Student: The target is a DUF5329 domain-containing protein from Gammaproteobacteria: MKTALVAWLVAFSVNAFASVHAEIDHLLYYVASTDCQYERNGSLHNGAEAVKHIQRKYDYYRDDIQSAEDFIAYSASKSALSGRYYWIHCDGQAPQKSQDWLSAELIRFRMAS

The starting nanobody is: QVQLVESGGGVVQPGRSLRLSCAASGFTSFFYEDGWYRQAPGKQRELVAYISGTRGNTRYADSVKGRFTISRDNSKNTMYLQMNSLKPEDTAVYYCARRDIDQNGDSYWGQGTQVTVSS

Predicted complex (target, then binder):
């Protein structure tokens, strides 16, 4: 009696979406908790104001965002209308672009995970 | 000069439908979230329906889900609220609002249109 065993190959699904959510949530907390001033279009904002604006852009671009890098690029880098970059101003430091500030934090978060 | 102008309000019997329109003019950006809000006498202004995103993702107050539909026609710079199965508790002044998501987060409001649902 010959019984052929059919092996079921279960492909592992990479749950990149859950990892991306954790990274984006971390970056939102990083903005919300900063003591630095966030500059957009020539105006300075505290962390609480900045995170509300970034959250609005995140919600607007949600369908186009598939990574934390996409989140930074679409939500927290520059005005889409004017092309002006967002800047972060921390006491005792030269101003830096928001995208660089957040990209550095993303790297730190990934290394600590 | 940016402007939002509501139209389509009126007096209707319960169970009837109305369609509100909000014509936008003078806006120079494309990056807005849009919504309908209402304020009944003695109550705070509340969100009714909201549309945002590159695909027009929507959200509704629980009290209007399944009855009201928000939509946008970007070619006409107009947003709409289709209100079906109207109830007396829908009686309010309805405001359209637009918020810039790209610049300074400024909000713009229309002057309102009255909706009255009564026998």
């Amino acid at each position: 009696m010959k019984t052929a065993l059919v092996a079921w190959l279960v492909a592992f699904s990479v749950n990149a979406f859950a990892s991306v959510h954790a990274e984006i949530d971390h970056l939102l907390y990083y903005v919300a908790s900063t003591d630095c001033q966030y500059e957009r279009n020539g105006s300075l904002h505290n962390g609480a104001e900045a995170v509300k604006h970034i959250q609005r852009k995140y919600d607007y671009y949600r369908d186009d965002i598939q990574s934390a890098e996409d989140f930074i690029a679409y939500s927290a880098s520059k005005s889409a209308l004017s092309g002006r970059y967002y800047w972060i101003h921390c006491d005792g430091q030269a101003p830096q672009k928001s995208q660089d500030w957040l990209s550095a934090e993303l790297i730190r978060f990934r290394m600590a995970s | 000069q940016v402007q939002l102008v509501e139209s389509g309000g009126g007096v209707v019997q319960p169970g009837r439908s109305l369609r509100l329109s909000c014509a936008a003019s003078g806006f120079t950006s494309f990056f807005y979230e849009d919504g309908w809000y209402r304020q009944a006498p003695g109550k705070q202004r509340e969100l009714v329906a909201y549309i945002s995103g590159t695909r027009g993702n929507t959200r509704y107050a629980d009290s209007v889900k399944g009855r009201f539909t928000i939509s946008r026609d970007n070619s006409k710079n107009t947003m709409y609220l289709q209100m079906n199965s109207l109830k007396p508790e829908d009686t309010a002044v309805y405001y359209c609002a637009r918020r810039d998501i790209d610049q300074n987060g400024d909000s713009y409001w229309g002057q309102g249109t009255q909706v009255t649902v009564s026998s």

Tutor: Every structure and binding outcome here comes from a prediction, not a measurement.

Student: The first candidate changes binder Thr54 to Met in CDR2 and Asp102 to Trp in CDR3. The starting design has no reliable placement on the target, so their contacts are unknown. Does this sacrifice predicted binding strength?

Tutor: Yes, predicted strength drops. Both edits replace a polar side chain with a larger, greasier one, but this candidate's placement is uncertain too, and neither edit can be blamed alone.

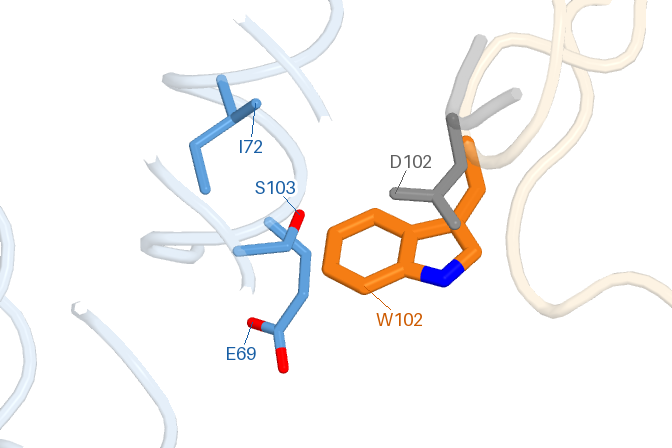
Asp102 to Trp is overlaid near target Glu69, Ile72 and Ser103, with the old side chain gray, the new one orange and target residues blue. In every panel, a dashed line is a polar contact in that particular model; a bond that most other predictions lack is treated as absent in the text.

Student: Would Phe31 to Trp, in the binder's CDR1 and also without known partners, make binding worse or better?

Tutor: Worse, by prediction. The larger aromatic ring leaves the binding geometry unresolved, so no contact explains the decline.

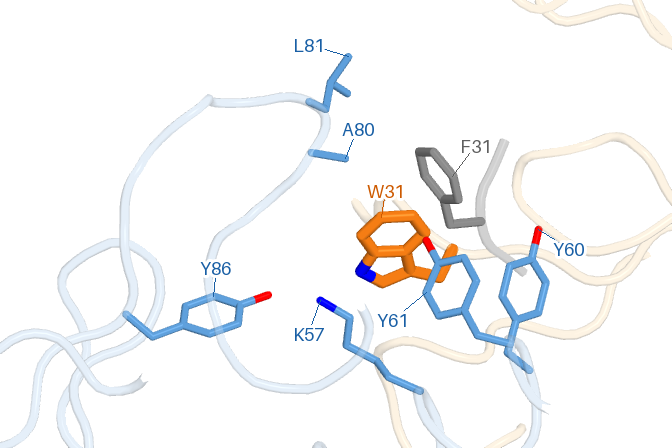
Phe31 to Trp is shown with target Lys57, Tyr60, Tyr61, Ala80, Leu81 and Tyr86.

Student: What's the verdict on Tyr32 to Arg, next along CDR1, where the contacts are equally unclear?

Tutor: Unfavourable, with weaker predicted binding. An aromatic ring becomes a flexible, positively charged side chain, but I can't tell what it meets on the target.

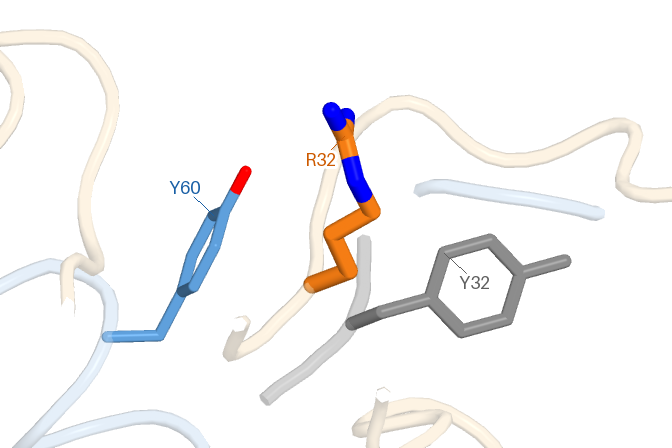
Tyr32 to Arg is shown with target Tyr60.

Student: Back at the two unplaced binder positions from the first candidate, does Thr54 to His with Asp102 to Trp sacrifice strength?

Tutor: Yes, computed strength falls, again without a dependable structure. Trp102 is common to both candidates, which makes it a suspect, but it is never tried by itself.

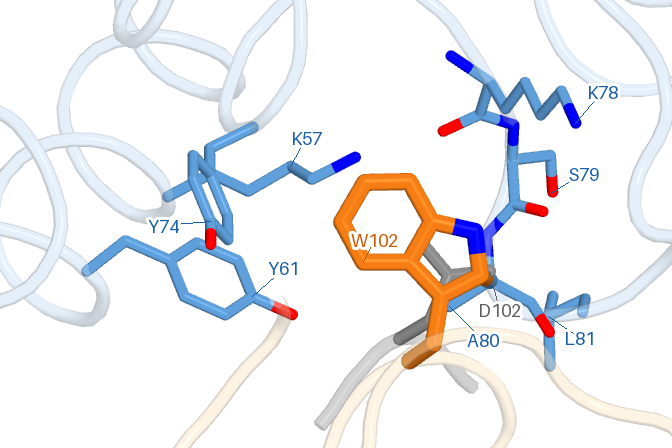
Asp102 to Trp is overlaid near target Lys57, Tyr61, Ser79, Ala80 and Leu81.

Student: Binder Arg55 in CDR2 has no assignable partner either. Would Arg55 to Asn be worse or better?

Tutor: Binding is expected to be worse. The edit removes both reach and positive charge, though the complex is too uncertain to show which matters.

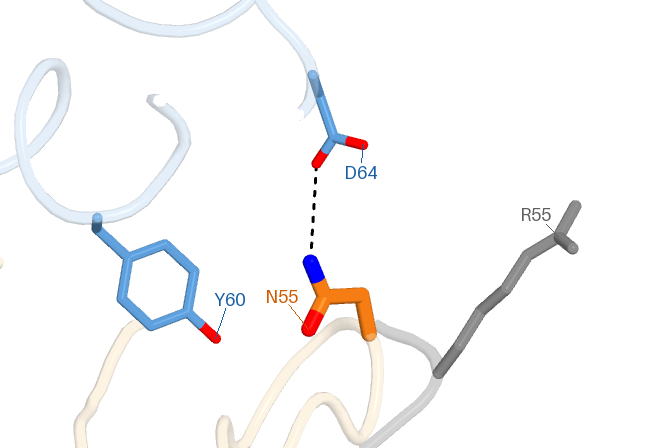
Arg55 to Asn is overlaid near target Tyr60 and Asp64.

Student: What's the verdict on Asn57 to Thr, at another CDR2 position with undetermined contacts?

Tutor: Favourable: predicted binding improves. The nanobody now has a credible placement, with its Thr57 hydrogen bonding to target Asp63. The short, branched side chain may hold its hydroxyl well for that carboxylate. This candidate becomes the parent, the design that further edits build on.

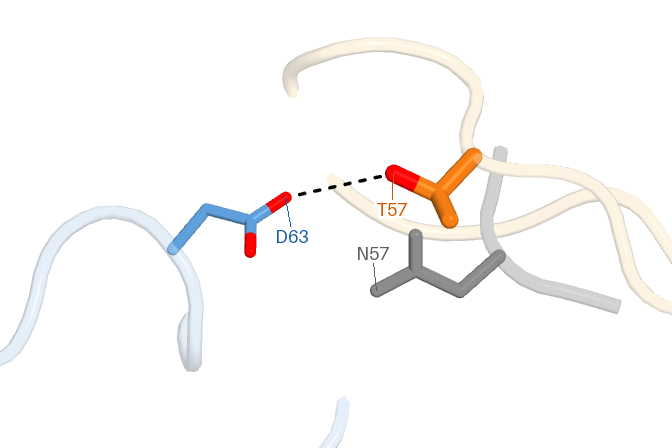
Asn57 to Thr is shown with target Asp63.

Student: In this parent, Arg99 of CDR3 rests against target Arg56. Does Arg99 to Gly sacrifice strength?

Tutor: Yes, a great deal of predicted strength, and the placement becomes uncertain again. Two arginines are not an obvious match, so the cause may lie in the loop, which glycine could leave too flexible.

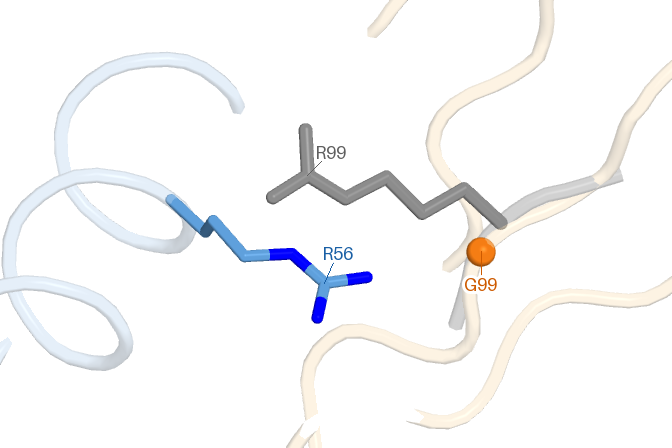
Arg99 to Gly is shown with target Arg56.

Student: Ser52 in CDR2 only grazes target Tyr60. Would Ser52 to Asp make binding worse or better?

Tutor: Far worse in the prediction, with no trustworthy arrangement of the two proteins. A carboxylate is costly to strip of water, and may suit the edge of that aromatic ring less than a small, neutral hydroxyl does.

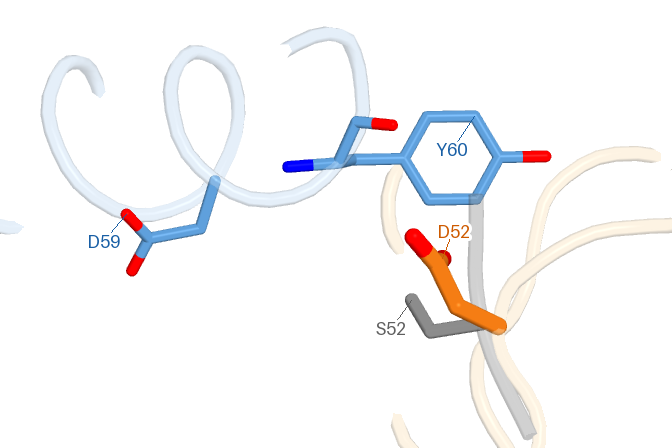
Ser52 to Asp is overlaid near target Asp59 and Tyr60.

Student: Binder Arg99 lies against target Arg56, and binder Asp100 has a backbone hydrogen bond with it. What's the verdict on Arg99 to Glu with Asp100 to Glu?

Tutor: Unfavourable, with much weaker computed binding and no clear placement. Adding acid near an arginine sounds attractive, but these edits may disturb the shape of CDR3. Their effects can't be separated here.

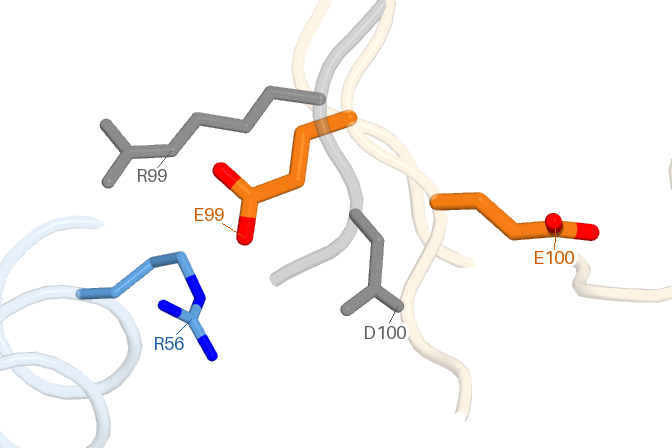
Arg99 to Glu and Asp100 to Glu are overlaid near target Arg56.

Student: In CDR1, Phe31 sits against target Ala80 and Leu81, while Glu33 just brushes target Arg56 and Tyr60. Does Phe31 to Ile with Glu33 to Thr sacrifice strength?

Tutor: No, predicted strength improves greatly, and this becomes the parent. Ile31 nestles against target Tyr60 and Tyr61, Thr33 only skims Tyr60, and binder Ile101 gains contact with target Lys57. Binder Ser29, Thr54 and Arg99 lose their packing against target Leu81, Tyr60 and Arg56, respectively. The loops seem to settle differently, perhaps because isoleucine fits the tyrosines well, but either edit could be responsible.

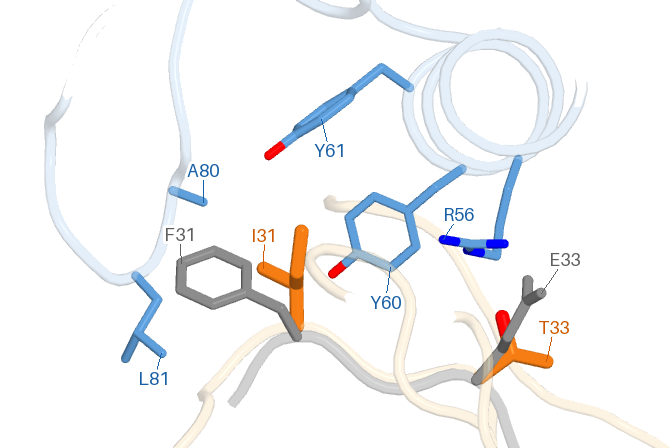
Phe31 to Ile and Glu33 to Thr are shown with target Arg56, Tyr60, Tyr61, Ala80 and Leu81.

Student: Phe30 in CDR1 leans on target Ala80 and Leu81. Would Phe30 to Ser be worse or better?

Tutor: Better for modelled binding, so the edit joins the parent. Ser30 still touches Leu81, while binder Ile31 now reaches Ala80. Removing the bulky ring may give that neighbour room.

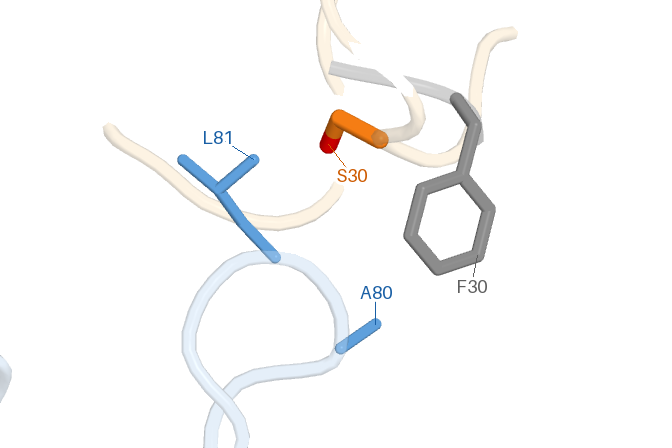
Phe30 to Ser is shown with target Ala80 and Leu81.

Student: Gln103 in CDR3 has backbone hydrogen bonds with target Arg40 and Arg56, hydrogen bonds to target Asn41 and lies against target Leu81. What's the verdict on Gln103 to Pro?

Tutor: Unfavourable, with far weaker predicted binding and no reliable geometry. Proline lacks both the side-chain amide and the backbone NH, and it restricts the loop's shape, so it probably breaks up that network.

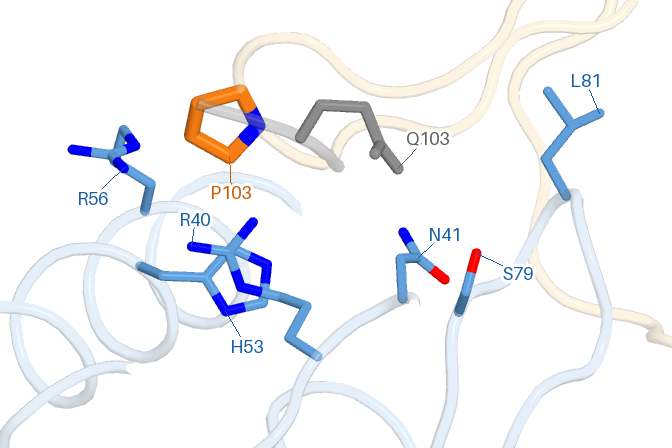
Gln103 to Pro is shown with target Arg40, Asn41, His53, Arg56, Ser79 and Leu81.

Student: Binder Ser30 touches target Leu81. Does Ser30 to Ile sacrifice strength?

Tutor: No, computed strength is roughly preserved. Ile30 covers target Ala80 as well as Leu81, but binder Ile31 loses Ala80, so the neighbours may simply trade a contact. The parent keeps serine.

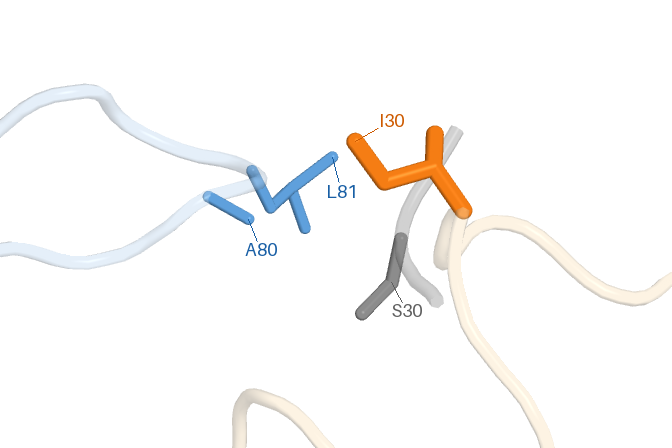
Ser30 to Ile is shown with target Ala80 and Leu81.

Student: In CDR2, Gly53 hardly reaches target Tyr60. Binder Arg55 lies along target Asp63, hydrogen bonds to its backbone and forms a salt bridge with target Asp64. Would Gly53 to Asp with Arg55 to Met be worse or better?

Tutor: Predicted binding is far worse, and the new contacts can't be assigned. Methionine cannot form the salt bridge, and aspartate adds negative charge to a loop facing an acidic patch. Either or both could explain it.

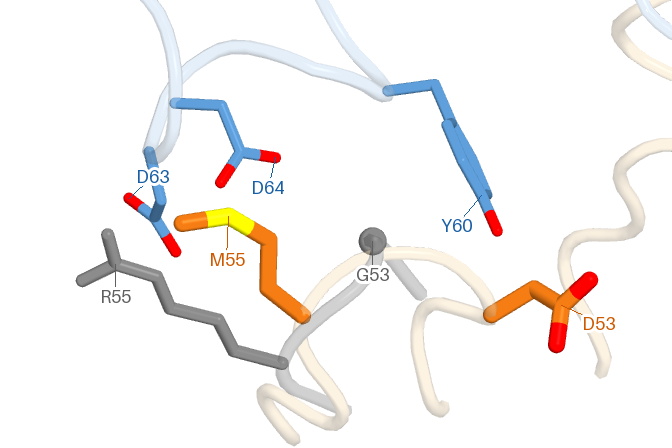
Gly53 to Asp and Arg55 to Met are overlaid near target Tyr60, Asp63 and Asp64.

Student: Binder Ser52 still makes only glancing contact with target Tyr60. What's the verdict on Ser52 to Asp in the current parent?

Tutor: Unfavourable, with much weaker modelled binding. Asp52 presses against Tyr60 and hydrogen bonds to it, but binder Ile31 and Thr54 both lose their packing with target Tyr61, and Thr54 loses its hydrogen bond to target Asp64. The local gain seems to come at its neighbours' expense.

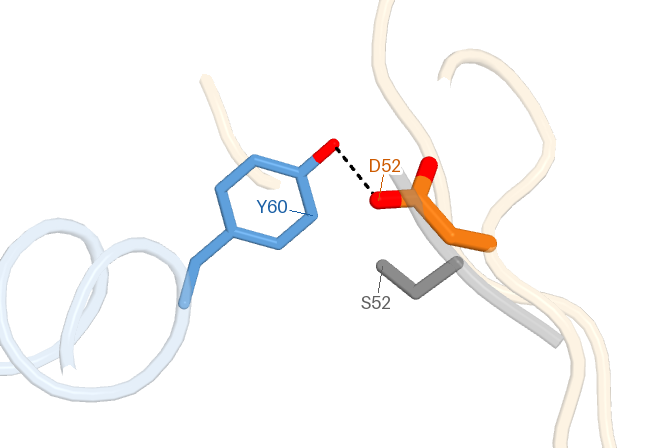
Ser52 to Asp is overlaid near target Tyr60.

Student: Gly105 in CDR3 is only just in contact with target Arg56. Does Gly105 to Gln sacrifice strength?

Tutor: Yes, predicted strength falls sharply. Gln105 lies against Arg56 and hydrogen bonds to it, but binder Gln103 loses its backbone hydrogen bond with that arginine, and binder Arg55 loses its salt bridge to target Asp64. Making room for a side chain here may shift the whole nanobody.

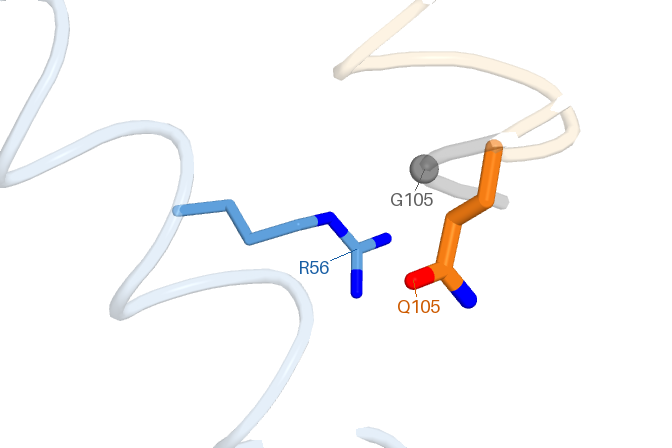
Gly105 to Gln is shown with target Arg56.

Student: Which design comes out best overall?

Tutor: The one carrying Asn57 to Thr, Phe31 to Ile, Glu33 to Thr and Phe30 to Ser, which is predicted to bind far better than the start: QVQLVESGGGVVQPGRSLRLSCAASGFTSSIYTDGWYRQAPGKQRELVAYISGTRGTTRYADSVKGRFTISRDNSKNTMYLQMNSLKPEDTAVYYCARRDIDQNGDSYWGQGTQVTVSS

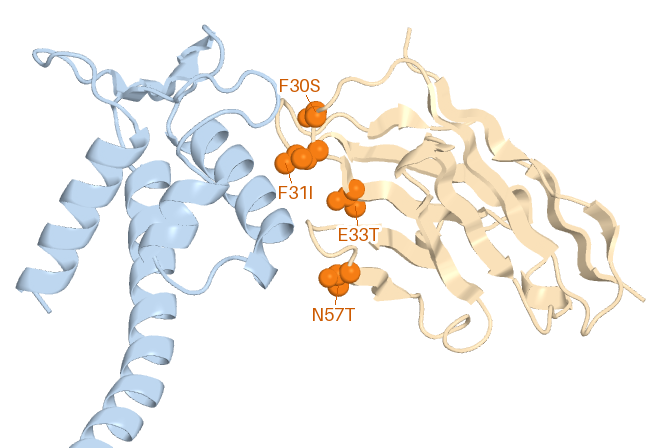
The whole final complex is shown with the target pale blue, the binder pale orange and the side chains that differ from the start as orange spheres.

Student: So what does this target want from a binder?

Tutor: The predictions favour a CDR3 that makes a network of polar contacts, many involving the backbone. Binder Ile101 supplies a hydrophobic side chain against target Arg56, Lys57 and Tyr60. Binder Asp102 forms a salt bridge with target Lys57 and hydrogen bonds with His53, Ser79 and the backbone of Ala80 and Leu81. Binder Gln103 bonds with target Arg40, Asn41 and Arg56, and binder Asn104 also engages Arg40.

In CDR2, they favour hydrogen bond donors and a positive charge facing target Asp63 and Asp64, supplied by Thr54, Arg55 and Thr57. In CDR1, they favour the branched, hydrophobic Ile31 against target Tyr60, Tyr61 and Ala80, together with Thr33, and serine or isoleucine over phenylalanine at position 30.

They argue against aspartate at binder position 52, glycine at 99, proline at 103 and glutamine at 105, and against the paired edits that add acid while removing Arg55 or Arg99. Arg99 stays despite sitting near the like charge of target Arg56, a preference the contacts don't explain. Above all, weigh each new contact against those it displaces: Asp52 and Gln105 can each add a hydrogen bond, yet both greatly weaken predicted binding.